Designing an antibody Fv against nicotinamide-nucleotide adenylyltransferase

The target is nicotinamide-nucleotide adenylyltransferase: MRIGILIGRFQPLHKGHVEAIAFSLQYSDKLFIVIGSSEKNNQKRNPFTFEERKNMFKLAINFRSMNDKAIKIVPITDAKDHLEWVKSINNTIGDYNVIFTNDELTEKLFKKQNVEVINVPLLDREELSGTEVRKRLELDKDWQDLVMPIVAEYLVKINASDRIKSII

The starting Fv, numbered sequentially along each chain, is: VH: QVQLQQSGSEMARPGASVKLPCKASGDDFTTGFYHWVKQRHGHGPEWIGNIYIDLDLINYAEKFKNKVTLTVDRSSRTVYMHLSRLTSEDSAVYYCTRWSSEYRGFYWGQGTSLTVSS VL: DILMTQTPLSLPVSLGDQASISCRSSQNLRDAFGVYSLEWYLQRPGQSPKLLIYKGSNRFSGVPDRFSGSGSGTDFTLKISRVEAEDLGIYYCFQYYYLPLTFGGGTKLEIK

Predicted structure:
């Protein structure tokens, strides 16, 4: 059984992340989606709560008719250093075989843990980033194109644009 | 086993309103999309809208948004489709359907046949 | 709105014939990994639609292997390698990625 993990902040979930899930499920039997900085919200770089980010995943997974029984969404808080962070992930998830990431620091940390690292061959477009989505949400302009349609409806429902505008 | 129970037949007069039930059993009630589909006799199906109960997220097709309201009764595990200001054009079979990971497909109710006549 | 155009509208066949039904979408339904939010349904008279093919090419559980789905971009095909009497009815393609969700106009499979 191949147990994979996909780690990120997902602030918010965008189309590149959805494609990462689809890719990861082709190469794993079970997938943990690890939402980092899970304790943070209402900040310019972390506007959405863990629950709101989890909800975006639930909507995307269901709307794409993905095997939701193979997916588990877990929170991970920030840690004082990288060792404690990896330890926290290991304690939360237990055994896993592979991590799907394009983040160089994450790759290095998990290679030291004797875990297979697979880069996600995804949409390598500058506009598909959390930073760009948040920037466009603040302007309330052209952000819908970067997320799934159903996630966009949710972001409107929770007043995402106004929230980000109001954060100092 | 996911099941969607609908009423078999409903009758109404023009100008009235009707409330069509879709009762779910055997699955997580609140964590999926419930879709409604209209099919007039001799025509193909038309998507009306959906609801994701846990998040109170509701979407309508444009042509139905002034005709249809989706609501839910959590205690009876029932999604309702309200149709207002009925005309003969509203006479159709109305299906509710839901994706189920266990079933690995959309599970369809048997449909409600609505007849609108004077 | 995404328009789903099916051809032919009616397809008369003899038992054992191969049948082919086409569906064209007005927008590309392919994601970066070739996954399609496209399904094929069979509706027999007096019944609810039954799922045959999901994600463009995957047979639903219990569907005979004589059914196959294929396609890319905007063009999708459902094939039946050997038509049986139980295959009669109206076939619909259906997209569920873009809001509103949309069906094709249908193809009636008839035995001569």

All structures and effects on binding described here are predicted by computation, and none is measured in an experiment.

The first mutant is VL Y97D, in CDR-L3, where the tyrosine rests against target R64. Predicted affinity decreases sharply, and the starting design remains the template. The mutant cannot be placed on the target with confidence. Although aspartate can pair with arginine, it probably cannot replace the broad surface that a ring offers.

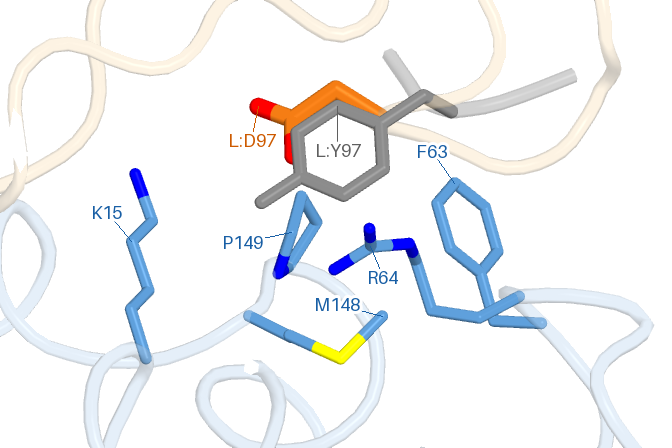
VL Y97D near target F63, R64 and P149, with the old side chain in gray, the new one in orange and target residues in blue. The close-ups each come from a single predicted structure, whose polar contacts are dashed; some don't hold up in repeat predictions, and the text doesn't count them.

VL Y97 is therefore still present when VH L55Y changes a CDR-H2 leucine nestled against target N55, L59 and Y154. This mutant is expected to be a much weaker binder and is dropped. No reliable complex emerges, perhaps because tyrosine is too long and rigid for the space leucine fills.

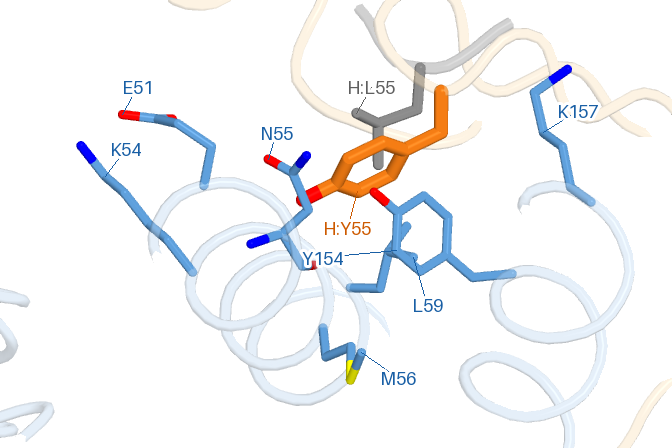
VH L55Y, overlaid on the template's pose, with target N55, L59 and Y154.

VH F33K/VH S101P/VL F33W alters three loops. In CDR-H1, VH F33 contacts target L59, N62, F63 and I150; in CDR-H3, VH S101 hydrogen-bonds to target D68; and in CDR-L1, VL F33 lies against target E19, F23 and P121. Predicted affinity decreases greatly, so the template stands. The binding geometry becomes uncertain. Putting lysine in a largely hydrophobic patch and removing the serine hydroxyl are both plausible costs, but the three effects cannot be separated.

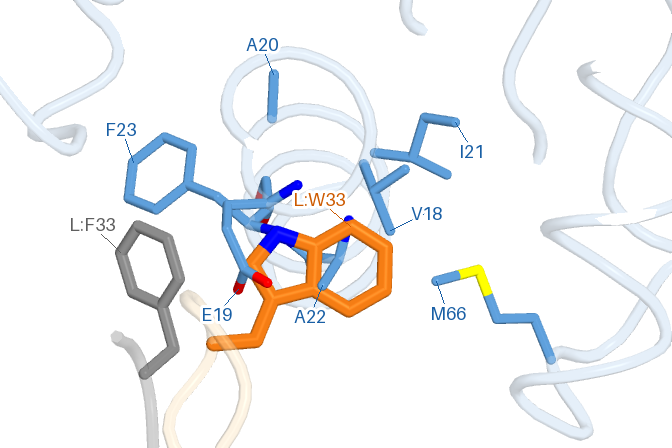
VL F33W, overlaid on the template's pose, with target E19, A22 and F23.

VH D54E lengthens a CDR-H2 aspartate that only just reaches target K58. Predicted affinity increases, and this mutant becomes the template. The glutamate forms a salt bridge with that lysine, while VL L99 gains contacts with target P149 and I150. One extra methylene apparently brings the same charge within pairing distance.

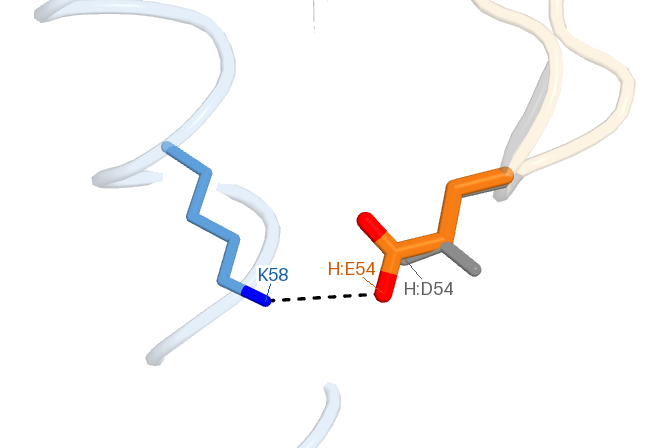
VH D54E beside target K58.

In VH E54D/L57I/S101A, the residues replaced are the glutamate paired with target K58, a CDR-H2 leucine against target L59, I150 and E153, and the serine bonded to target D68. The result is expected to be a far weaker binder and is set aside. It has no dependable pose. Shortening the acid and deleting the hydroxyl may cost two polar interactions, and the isoleucine may add to the loss.

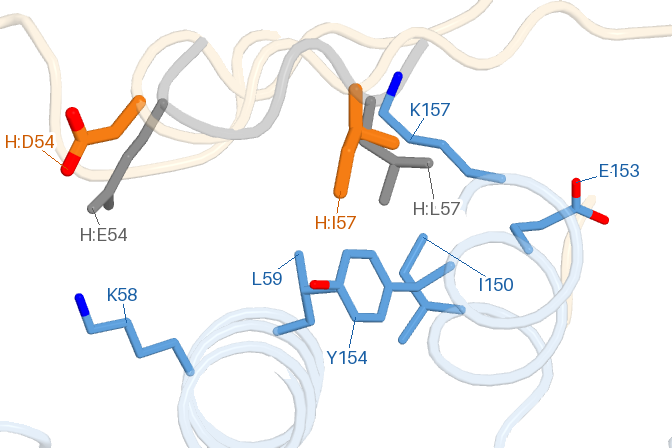
VH E54D/L57I, overlaid on the template's pose, with target K58, L59, I150 and E153.

VH Y52I replaces a CDR-H2 tyrosine lying across target L59 and N62. A large decrease in predicted affinity follows, and the tyrosine stays. Isoleucine keeps only the contact with target L59, and the Fv shifts. New contacts appear, including a salt bridge from VH D56 to target K157, but VH F33 and VH L57 leave target I150, and VH S101 loses its bond to target D68. A flat ring here may help seat the surrounding interface.

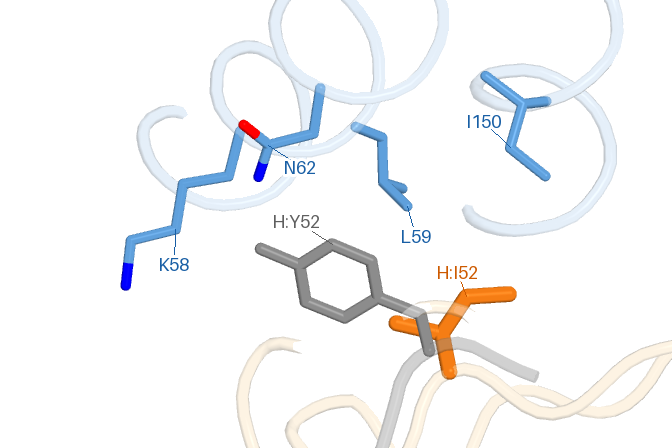
VH Y52I with target L59, N62 and I150.

VL Y98W enlarges a CDR-L3 residue that grazes target P149. This mutant is expected to be a weaker binder and is not kept. Tryptophan actually touches more of the target, reaching K15, M148 and P149, so the contacts do not explain the loss.

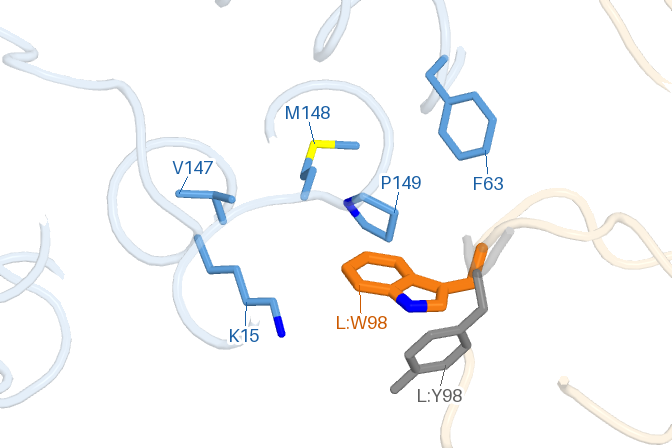
VL Y98W with target K15, M148 and P149.

VH L57I now appears alone, changing the leucine that meets target L59, I150 and E153. Predicted affinity decreases, and the template keeps leucine. Isoleucine holds target L59 but trades the other two partners for target Y154 and K157. VL K55 gains a hydrogen bond to the backbone of target S65, while VH Y52 loses target N62 and VH L55 loses target Y154. Branching closer to the backbone seems to disturb how the neighbors fit.

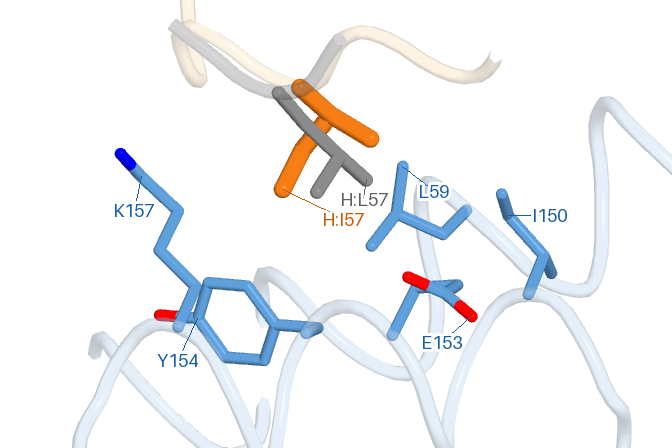
VH L57I among target L59, I150, E153, Y154 and K157.

VH Y52W/L57A/S101T changes the ring on target L59 and N62, the leucine on target L59, I150 and E153, and the serine bonded to target D68. Predicted affinity decreases steeply, and none of these mutations is retained. With no trustworthy model of the complex, we can only suggest crowding by tryptophan or a gap left by alanine.

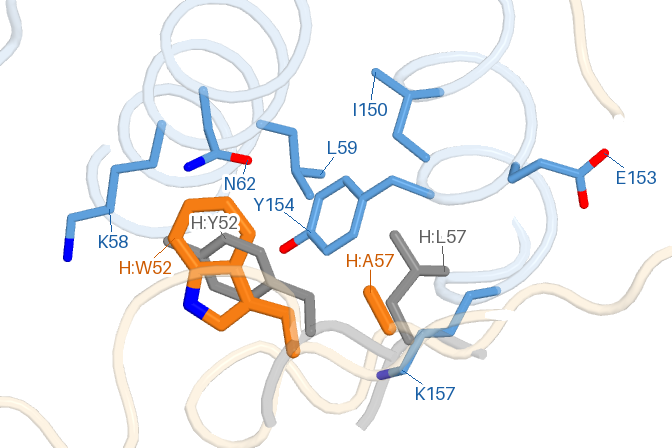
VH Y52W/L57A with target L59, N62, I150 and E153.

VH Y52F removes just the hydroxyl from the ring contacting target L59 and N62. The mutant is expected to be a stronger binder and becomes the template, carrying VH D54E with it. Phenylalanine keeps both contacts. In CDR-L1, VL A32 exchanges target E19 for K15 and V18, and VL F33 exchanges target F23 for V18. Comparison with isoleucine suggests that the ring is the useful part, although why losing the hydroxyl helps is unclear.

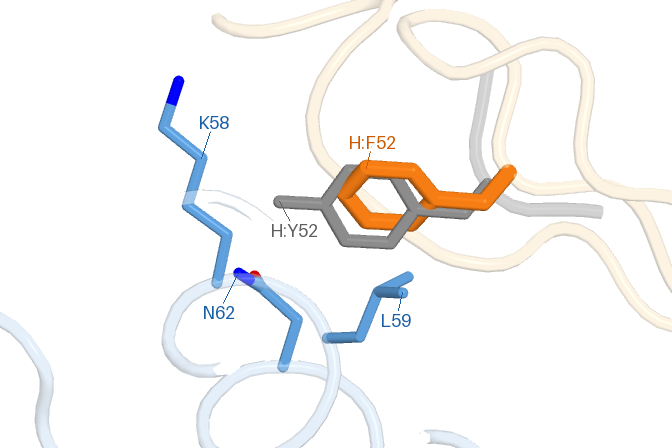
VH Y52F with target K58, L59 and N62.

VH F52V puts a small branched side chain where phenylalanine now covers target L59 and N62. Predicted affinity decreases markedly, leaving the template as it is. No convincing pose is found. Like isoleucine, valine probably lacks the reach and flat face this site favors.

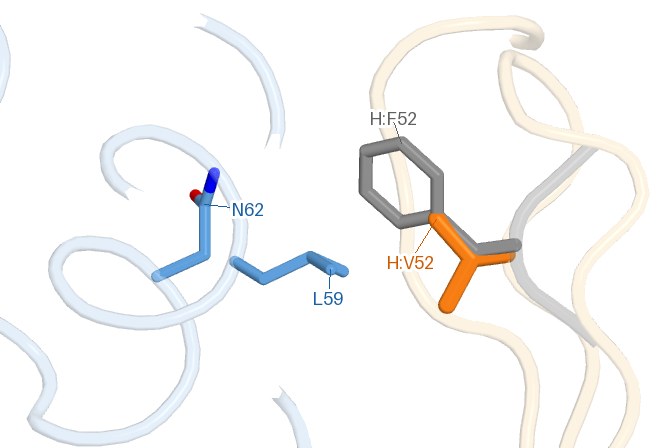
VH F52V with target L59 and N62.

VH F33T/F52L/L55F changes three residues that share target L59. The first also touches target N62, F63 and I150, the second target N62, and the third target N55 and Y154. This combination is expected to be a much weaker binder and is discarded. VH T33 makes no lasting contact, VH L52 only brushes target L59 and I150, and VH F55 lies against target N55, K58 and L59. The new ring evidently does not make up for the two removed, though no single mutation can be blamed.

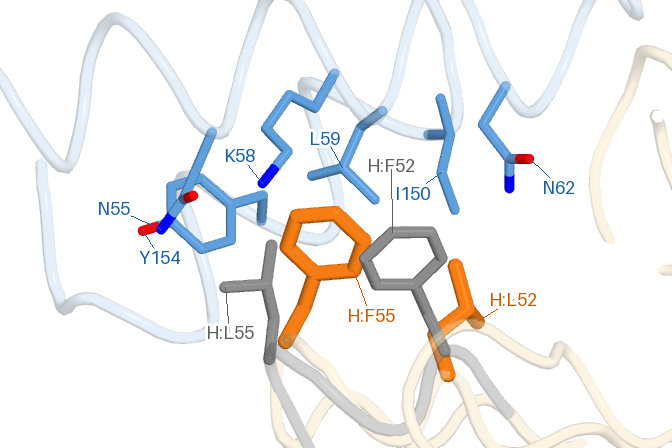
VH F52L/L55F with target N55, K58, L59 and I150.

VH N50Q extends a CDR-H2 asparagine in faint contact with target F63. Predicted affinity is essentially unchanged, so the template is retained. Glutamine skims target F63 and I150, and hydrogen bonds appear elsewhere, to target E153, S65 and R64, without evident benefit. Either amide may be too loosely engaged to matter much.

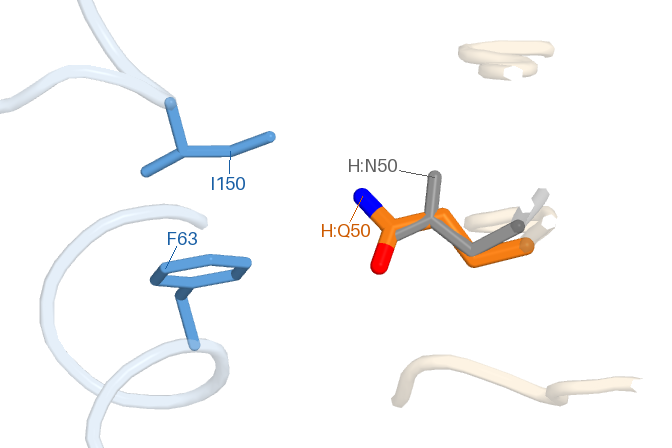
VH N50Q with target F63 and I150.

VH T31L replaces a CDR-H1 threonine that lightly touches target N62. Here predicted affinity decreases, and threonine stays. Leucine makes the same marginal contact, which leaves the decrease without a clear structural explanation.

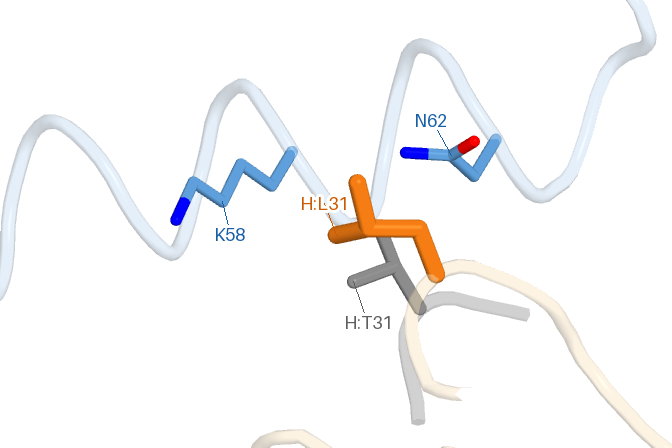
VH T31L with target K58 and N62.

VH F52R exchanges the ring on target L59 and N62 for a flexible, positively charged side chain. It is expected to be a far weaker binder and is not carried forward. Its placement is unresolved, but a charge next to hydrophobic target L59 and positive target K58 is plausibly unfavorable.

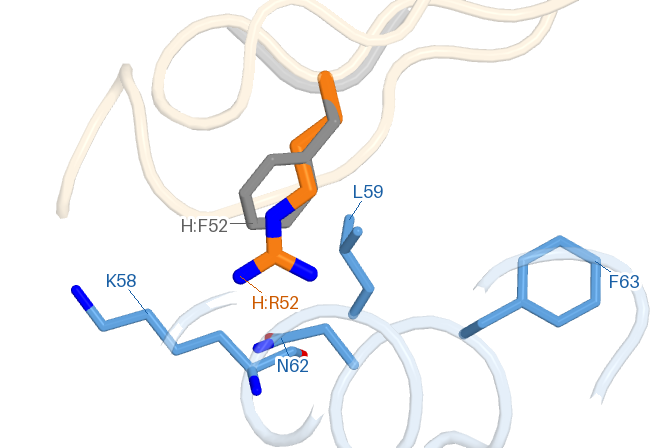
VH F52R, overlaid on the template's pose, with target K58, L59 and N62.

VH N59H/VL Y97W/VL Y98L alters CDR-H2 and CDR-L3. In the template, VH N59 just reaches target I150 and E153, VL Y97 now rests on target P149, and VL Y98 grazes the same proline. Predicted affinity increases, and the mutant becomes the template. VH H59 lies against target E153 and hydrogen-bonds to it, VL W97 meets target R64 with both packing and a backbone hydrogen bond, and VL L98 settles on target P149. The Fv shifts, bringing VH T31 and VH F52 onto target K58 and VH S101 onto target N67. Meanwhile VH F33 leaves target L59, VH L57 leaves target I150, and VH D56 loses its backbone bond to target K157. The new interactions presumably outweigh those lost, but the credit belongs to the three mutations jointly.

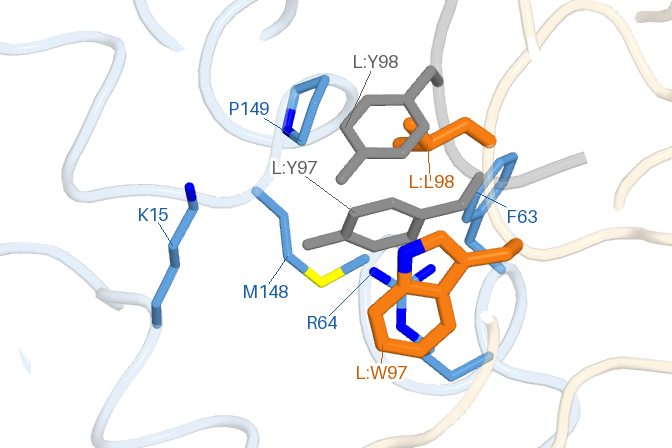
VL Y97W/Y98L with target F63, R64 and P149.

The best design thus combines VH Y52F/D54E/N59H with VL Y97W/Y98L and is expected to be a much stronger binder than the starting Fv, with a confidently modelled interface.

Its sequence is: VH: QVQLQQSGSEMARPGASVKLPCKASGDDFTTGFYHWVKQRHGHGPEWIGNIFIELDLIHYAEKFKNKVTLTVDRSSRTVYMHLSRLTSEDSAVYYCTRWSSEYRGFYWGQGTSLTVSS VL: DILMTQTPLSLPVSLGDQASISCRSSQNLRDAFGVYSLEWYLQRPGQSPKLLIYKGSNRFSGVPDRFSGSGSGTDFTLKISRVEAEDLGIYYCFQYWLLPLTFGGGTKLEIK

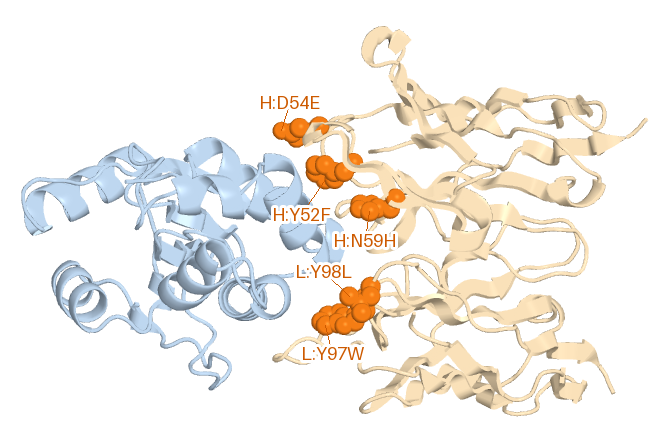
The whole final complex, with the target in pale blue, the Fv in pale orange and side chains that differ from the start as orange spheres.

Against this target, the predictions favor closely fitted hydrophobic side chains over the helical surface around target L59, N62, F63 and I150. That means phenylalanine at VH 52, leucines at VH 55 and VH 57, and probably phenylalanine at VH 33, which is changed only in combinations. Around this core they favor glutamate at VH 54, long enough to pair with target K58. As a group, they also favor histidine at VH 59 facing target E153, tryptophan at VL 97 on target R64, and leucine at VL 98 on target P149. VH S101, bonded to target N67 and D68, and VL F33, on the helix bearing target E19 and F23, look worth keeping, though neither is tested alone.

The predictions argue against aliphatic or positively charged replacements at VH 52, tyrosine at VH 55, isoleucine at VH 57, leucine at VH 31, aspartate at VL 97 and tryptophan at VL 98. Across these positions, matching a side chain's shape and reach to its site appears to do more for predicted affinity than simply adding contacts.